Recognition of a Salinibacterium response regulator by a nanobody

A glutamate stands beside leucines on a helix of the target, a response regulator transcription factor from Salinibacterium, placing a negative charge next to nonpolar surface. The site also takes in two other helix ends and their adjoining loops, one bearing an aspartate and the other a glutamine. The structures and binding effects described here all come from computation rather than experiment.

Target sequence: MRLGPTVLLLRRQQDVAADTDALLDAGLTRRQADVLIALARTGGSNNELARELGMSESTVKKHLEGVFRVLQVTSRAAAVLQLRELTG

Starting nanobody: QVQLVETGGGLVQAGGSLRLSCAASGNIFSIHAMGWYRQAPGKQRELVAAILDDGNTRYADSVQGRFTISRDNAKNAVYLQMNSLTPEDTAVYFCNALAWTRENPGLLRKYWGQGTQVTVSS

Numbering runs sequentially along each chain, without an antibody scheme. In the starting model, the nanobody's His32, Tyr37, Leu47, Leu52, Arg58 and Leu98 surround the target segment from Leu24 to Gly27. In CDR3, the third binding loop, Trp100 lies against target Gln72, while residues 107 to 110 follow the target helix carrying Gln82, Glu85 and Leu86. Each mutant is compared with the working design, the best sequence up to that point.

The CDR1 substitution A33E scores far below the starting design. Ala33 only grazes target Asp25, and with glutamate the model finds no reliable binding arrangement. A larger, negative side chain beside that aspartate is a plausible cause, and alanine stays.

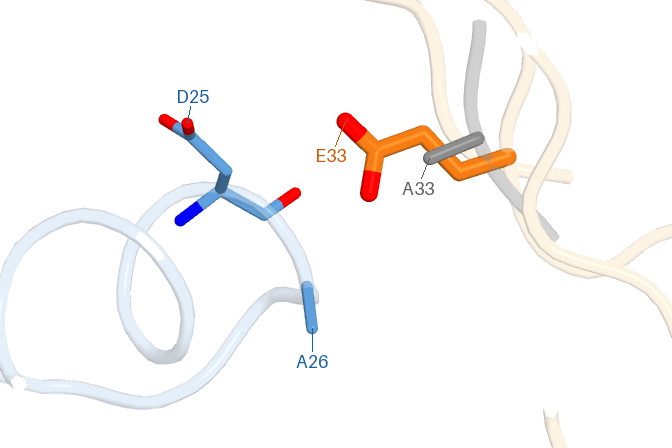
A33E near target Asp25 and Ala26, with the old side chain gray, the new one orange and target residues blue. Throughout, dashed lines are the polar contacts of just the one model drawn; a bond that most other predictions lack is treated as absent in the text.

With L52F in CDR2 and W100R in CDR3, predicted affinity rises. Leu52 meets only target Gly27, whereas the broader phenylalanine also covers Asp25 and Ala26. Arg100 exchanges tryptophan's contact with target Gln72 for a hydrogen bond to the backbone of Leu71, at a helix end where carbonyls are often free to accept one. Either substitution could supply the gain, and both enter the working design.

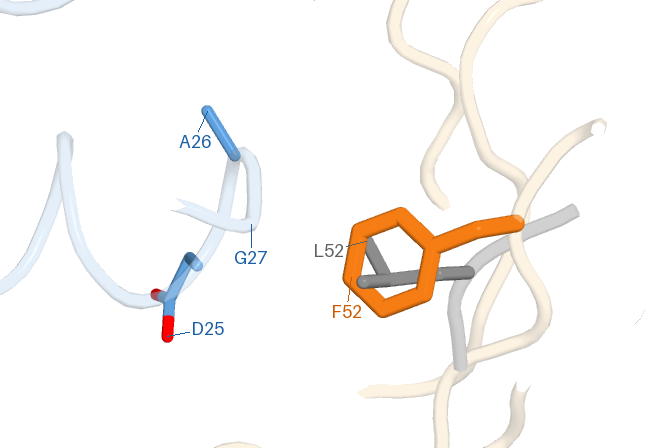
L52F beside target Asp25, Ala26 and Gly27.

Pairing L107R with K110V in CDR3 greatly reduces predicted binding. In the working design, Leu107 rests against target Leu81 and Glu85, and Lys110 lies along target Leu86 and hydrogen-bonds to its backbone. Valine cannot form that side-chain bond, but the mutant has no dependable modelled complex in which to separate the two effects. Neither is kept.

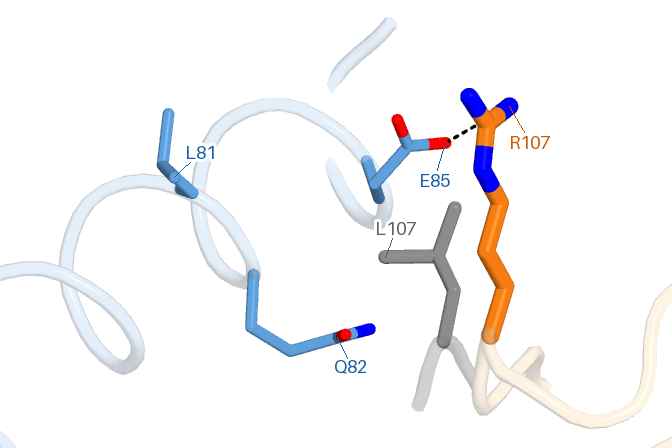
L107R with target Leu81, Gln82 and Glu85.

Predicted affinity falls with R58I in CDR2. Arg58 lies against target Leu24 and donates a hydrogen bond to its backbone, while isoleucine scarcely reaches Leu24 or Asp25. The position appears to need a long side chain with a donor at its tip, and arginine remains.

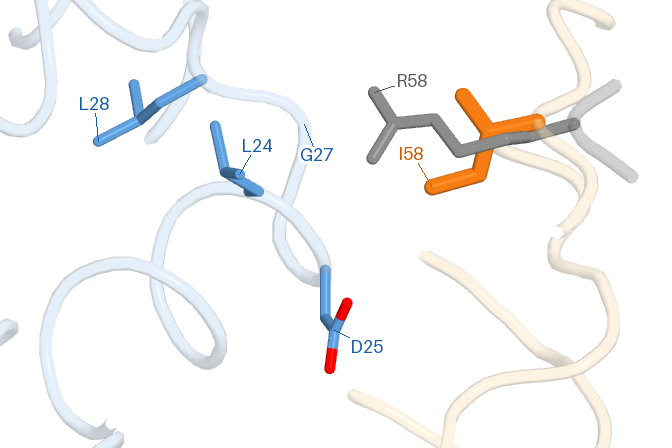
R58I near target Leu24, Asp25, Gly27 and Leu28.

The CDR2 pair F52V and D53Y leaves predicted binding essentially unchanged. Valine keeps contact with target Ala26 and Gly27 but not Asp25, and Tyr53 makes no lasting contact where aspartate brushed target Gln72. Arg58 loses its hydrogen bond, while the nanobody's His32, Leu47 and Leu98 regain contacts, which may compensate. The working design stays as it is.

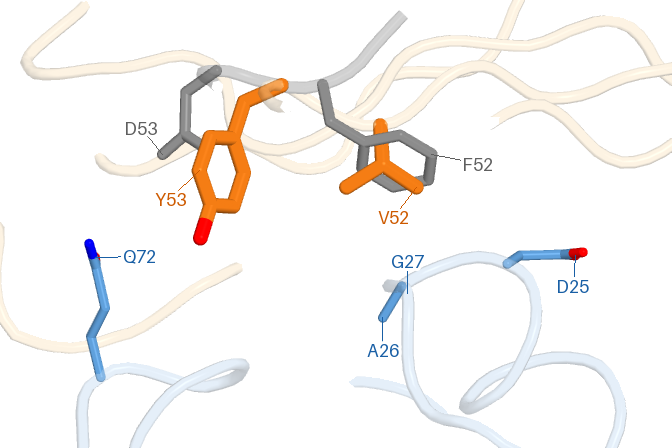
F52V and D53Y with target Asp25, Ala26, Gly27 and Gln72.

A mutant carrying H32W in CDR1 and D53S in CDR2 scores far below the working design and is dropped. Like histidine, Trp32 hydrogen-bonds to the backbone of target Ala26 and touches Val70. Ser53 gives up only a marginal contact with target Gln72, and framework Tyr37 gains packing against target Asp25. These contacts do not explain so large a loss.

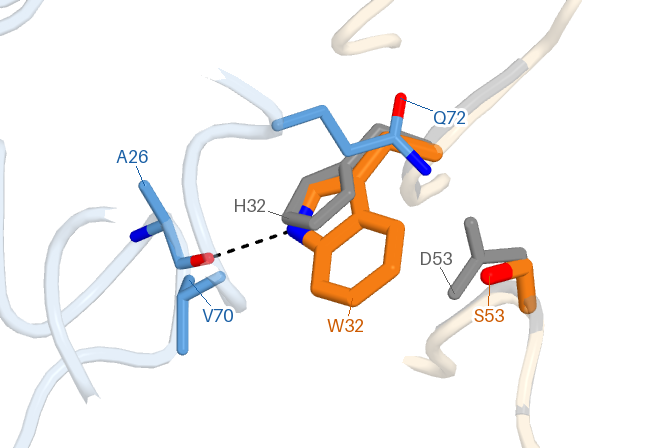
H32W and D53S with target Ala26, Val70 and Gln72.

Predicted binding is improved by D53G in CDR2 together with L98M in CDR3. Leu98 meets target Ala26, and the longer, flexible methionine extends to Asp25 as well. Gly53 has no stable contact, though it removes a negative charge and may let its loop turn more easily. The contributions cannot be separated, and both substitutions are carried forward.

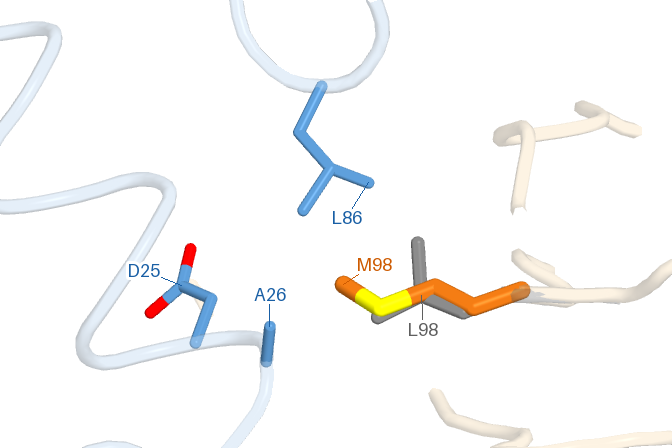
L98M with target Asp25, Ala26 and Leu86.

Further along CDR3, L108M raises predicted affinity. The backbone hydrogen bond from this position to target Gln82 persists, as does the contact with Leu86, and methionine now also nestles against Gln82. An unbranched nonpolar chain probably follows this helix surface better than leucine does. Met108 joins the working design.

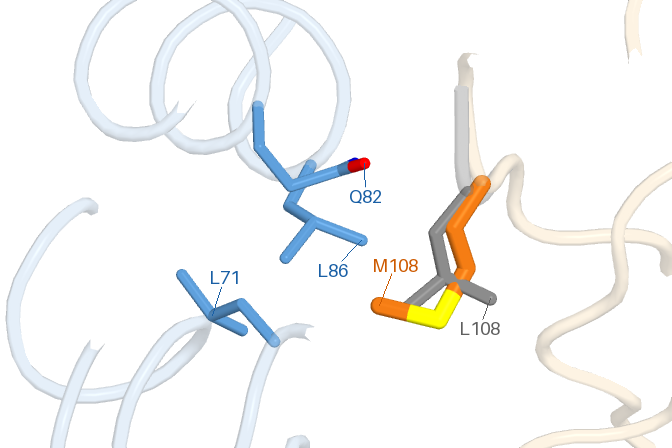
L108M among target Leu71, Gln82 and Leu86.

When L107R is made alone, predicted affinity falls. Leucine by now spans target Leu81, Gln82 and Glu85. Arginine forms a salt bridge with Glu85 but leaves the other two, and the nanobody's Arg109 loses its packing against that glutamate. The new charge pair apparently does not repay the lost fit, so leucine is retained.

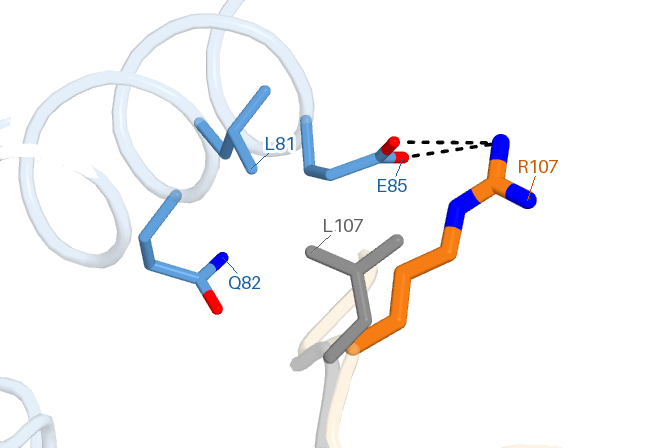
L107R beside target Leu81, Gln82 and Glu85.

The CDR3 substitutions R100N and M108Q sharply reduce predicted binding. In the working design, Arg100 hydrogen-bonds to both target Gln72 and the Leu71 backbone, and Met108 sits against target Gln82 and Leu86. Asparagine may be too short and glutamine too polar for these roles, but the mutant cannot be placed on the target with confidence. Both are discarded.

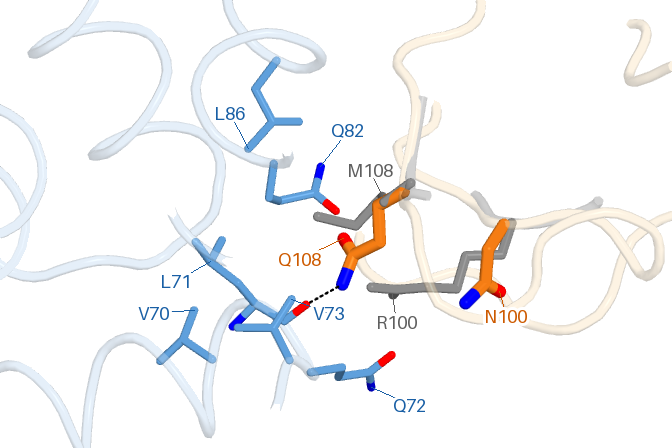
R100N and M108Q with target Val70 to Val73, Gln82 and Leu86.

Combining F52K with the reversion R100W makes predicted affinity fall steeply. Lys52 keeps target Gly27 but loses Ala26, and Trp100 leans on target Gln72 without either of arginine's hydrogen bonds. Arg58 also loses its bond to target Leu24, and Tyr37 its packing against target Asp25. The damage seems spread across both patches, and the pair is rejected.

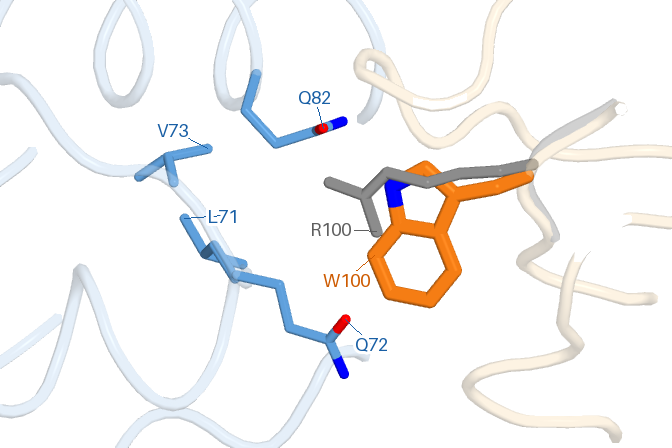
R100W with target Leu71, Gln72, Val73 and Gln82.

The mutant with R58L and R100S scores far below the working design. Arg58 at this stage adds a salt bridge with target Asp25 to its hydrogen bond with Leu24, and leucine merely skims both residues. Ser100 has no persistent partner. Shorter side chains presumably fail to reach the target's oxygen atoms, and both arginines stay.

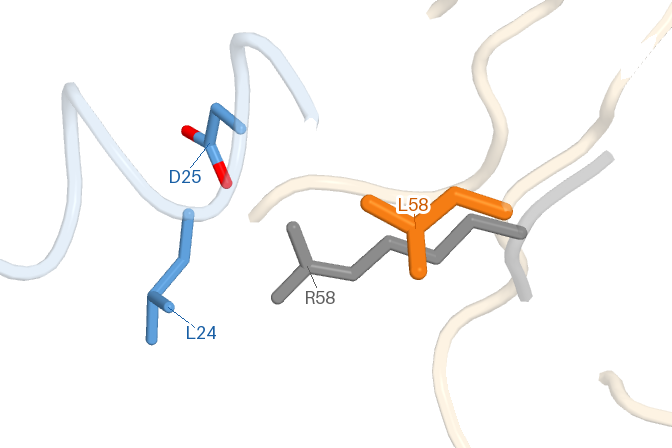
R58L near target Leu24 and Asp25.

With R109I and K110R, late in CDR3, predicted binding is reduced. Ile109 cannot form arginine's salt bridge to target Glu85 and hardly meets that residue. Arg110 preserves the positive charge and the contact with target Leu86, but not lysine's hydrogen bond to its backbone. Either loss could matter, and neither substitution is adopted.

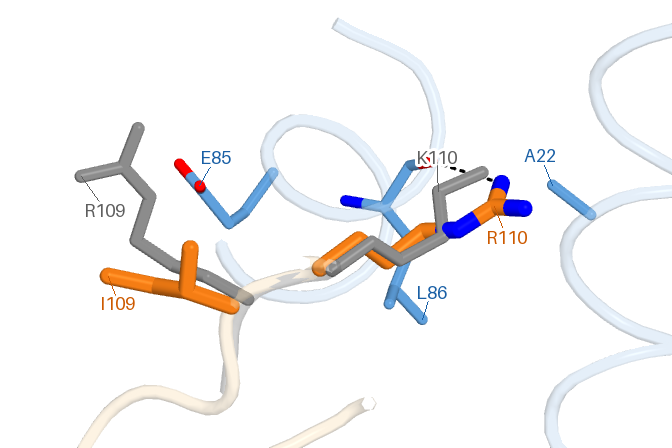
R109I and K110R with target Ala22, Glu85 and Leu86.

Restoring two starting residues through F52L and M98L lowers predicted affinity. Leu52 touches target Ala26 and Gly27 just as phenylalanine does, while Leu98 trades target Asp25 for Leu86. Tyr37 loses its packing against target Asp25, and Arg58 its bond to target Leu24. Phe52 and Met98 are kept, and as a pair they may help seat these neighbours.

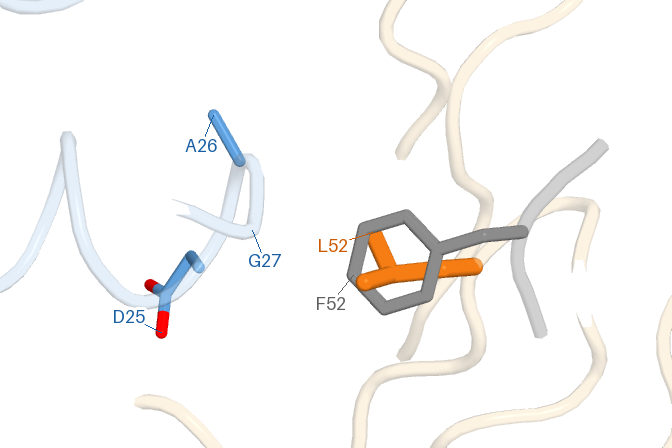
F52L beside target Asp25, Ala26 and Gly27.

Predicted binding is greatly reduced by L107E with R109S. Glu107 gives up leucine's contacts with target Leu81 and Gln82 and brings a negative charge close to Glu85. Ser109 meanwhile loses the salt bridge to that same glutamate. Attraction is probably replaced by repulsion, and the mutant is set aside.

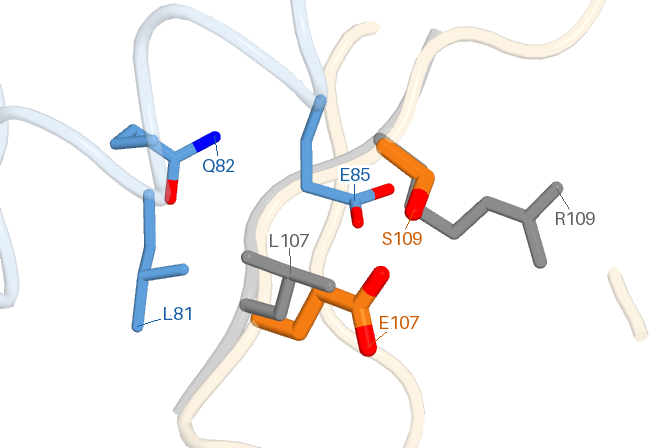
L107E and R109S with target Leu81, Gln82 and Glu85.

Together, R58H in CDR2 and G106D in CDR3 score below the working design and are not kept. Histidine holds none of arginine's contacts with target Leu24 and Asp25, and Tyr37 loses packing against that aspartate. Residue 106 stays at the fringe of target Gln82 either way. The contacts point toward position 58, although a cost from replacing glycine cannot be excluded.

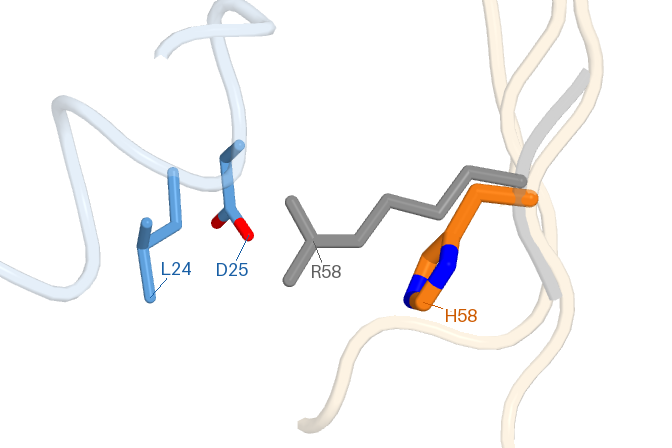
R58H near target Leu24 and Asp25.

For L107N, predicted affinity falls. Asparagine gains a hydrogen bond to target Glu85 but loses Leu81 and Gln82, and Arg109 again ceases to lie against the glutamate. As with arginine at position 107, a polar link seems worth less than leucine's broader contact, so Leu107 remains.

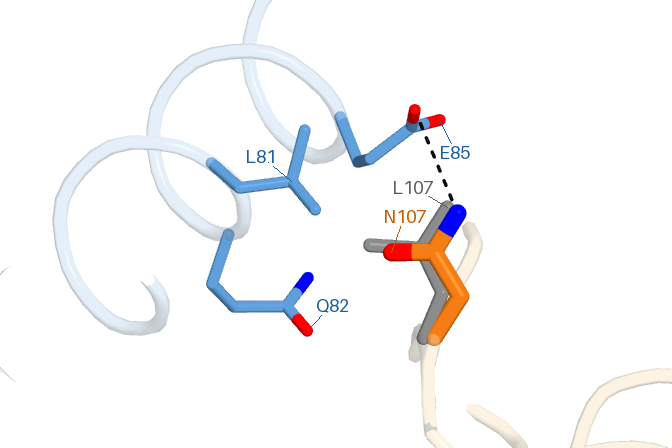
L107N beside target Leu81, Gln82 and Glu85.

The charge reversal R109D reduces predicted binding. Aspartate still touches target Glu85, but like charges now face each other where there was a salt bridge, and Leu107 loses its own contact with the glutamate. This single substitution supports a preference for positive charge at position 109, and arginine is retained.

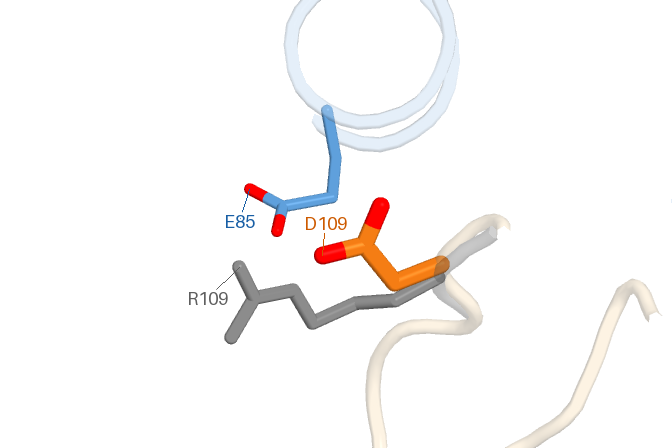
R109D next to target Glu85.

The best design overall carries L52F, D53G, L98M, W100R and L108M. It scores far above the starting nanobody, and its interface is predicted with confidence.

Final nanobody: QVQLVETGGGLVQAGGSLRLSCAASGNIFSIHAMGWYRQAPGKQRELVAAIFGDGNTRYADSVQGRFTISRDNAKNAVYLQMNSLTPEDTAVYFCNAMARTRENPGLMRKYWGQGTQVTVSS

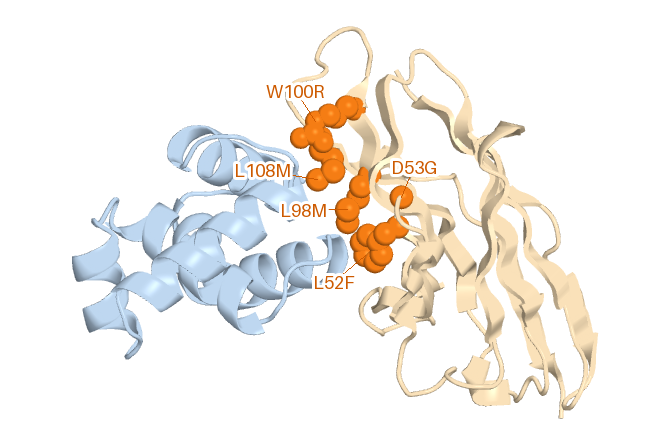
The final complex, with the target pale blue, the nanobody pale orange and side chains that differ from the start as orange spheres.

Against this target, the predictions favor long, positively charged side chains that reach acidic groups or exposed backbone. Arg58 engages target Leu24 and Asp25, Arg100 bonds to target Leu71 and Gln72, Arg109 pairs with target Glu85, and Lys110 bonds to the backbone of target Leu86. Single substitutions support positions 58 and 109, whereas the evidence for 100 and 110 comes only from paired changes.

Between these polar links, the predictions favor nonpolar side chains: leucine at 107 and methionine at 108 along the target helix from Leu81 to Leu86, and Phe52 with Met98 around target Ala26, although valine at 52 is tolerated alongside Tyr53. His32 and Tyr37 complete that patch with hydrogen bonds to target Ala26 and Asp25. The predictions argue against acidic residues facing target Asp25 or Glu85, against shortening the interface arginines, and against giving up the broad fit of Leu107 for a new salt bridge or hydrogen bond.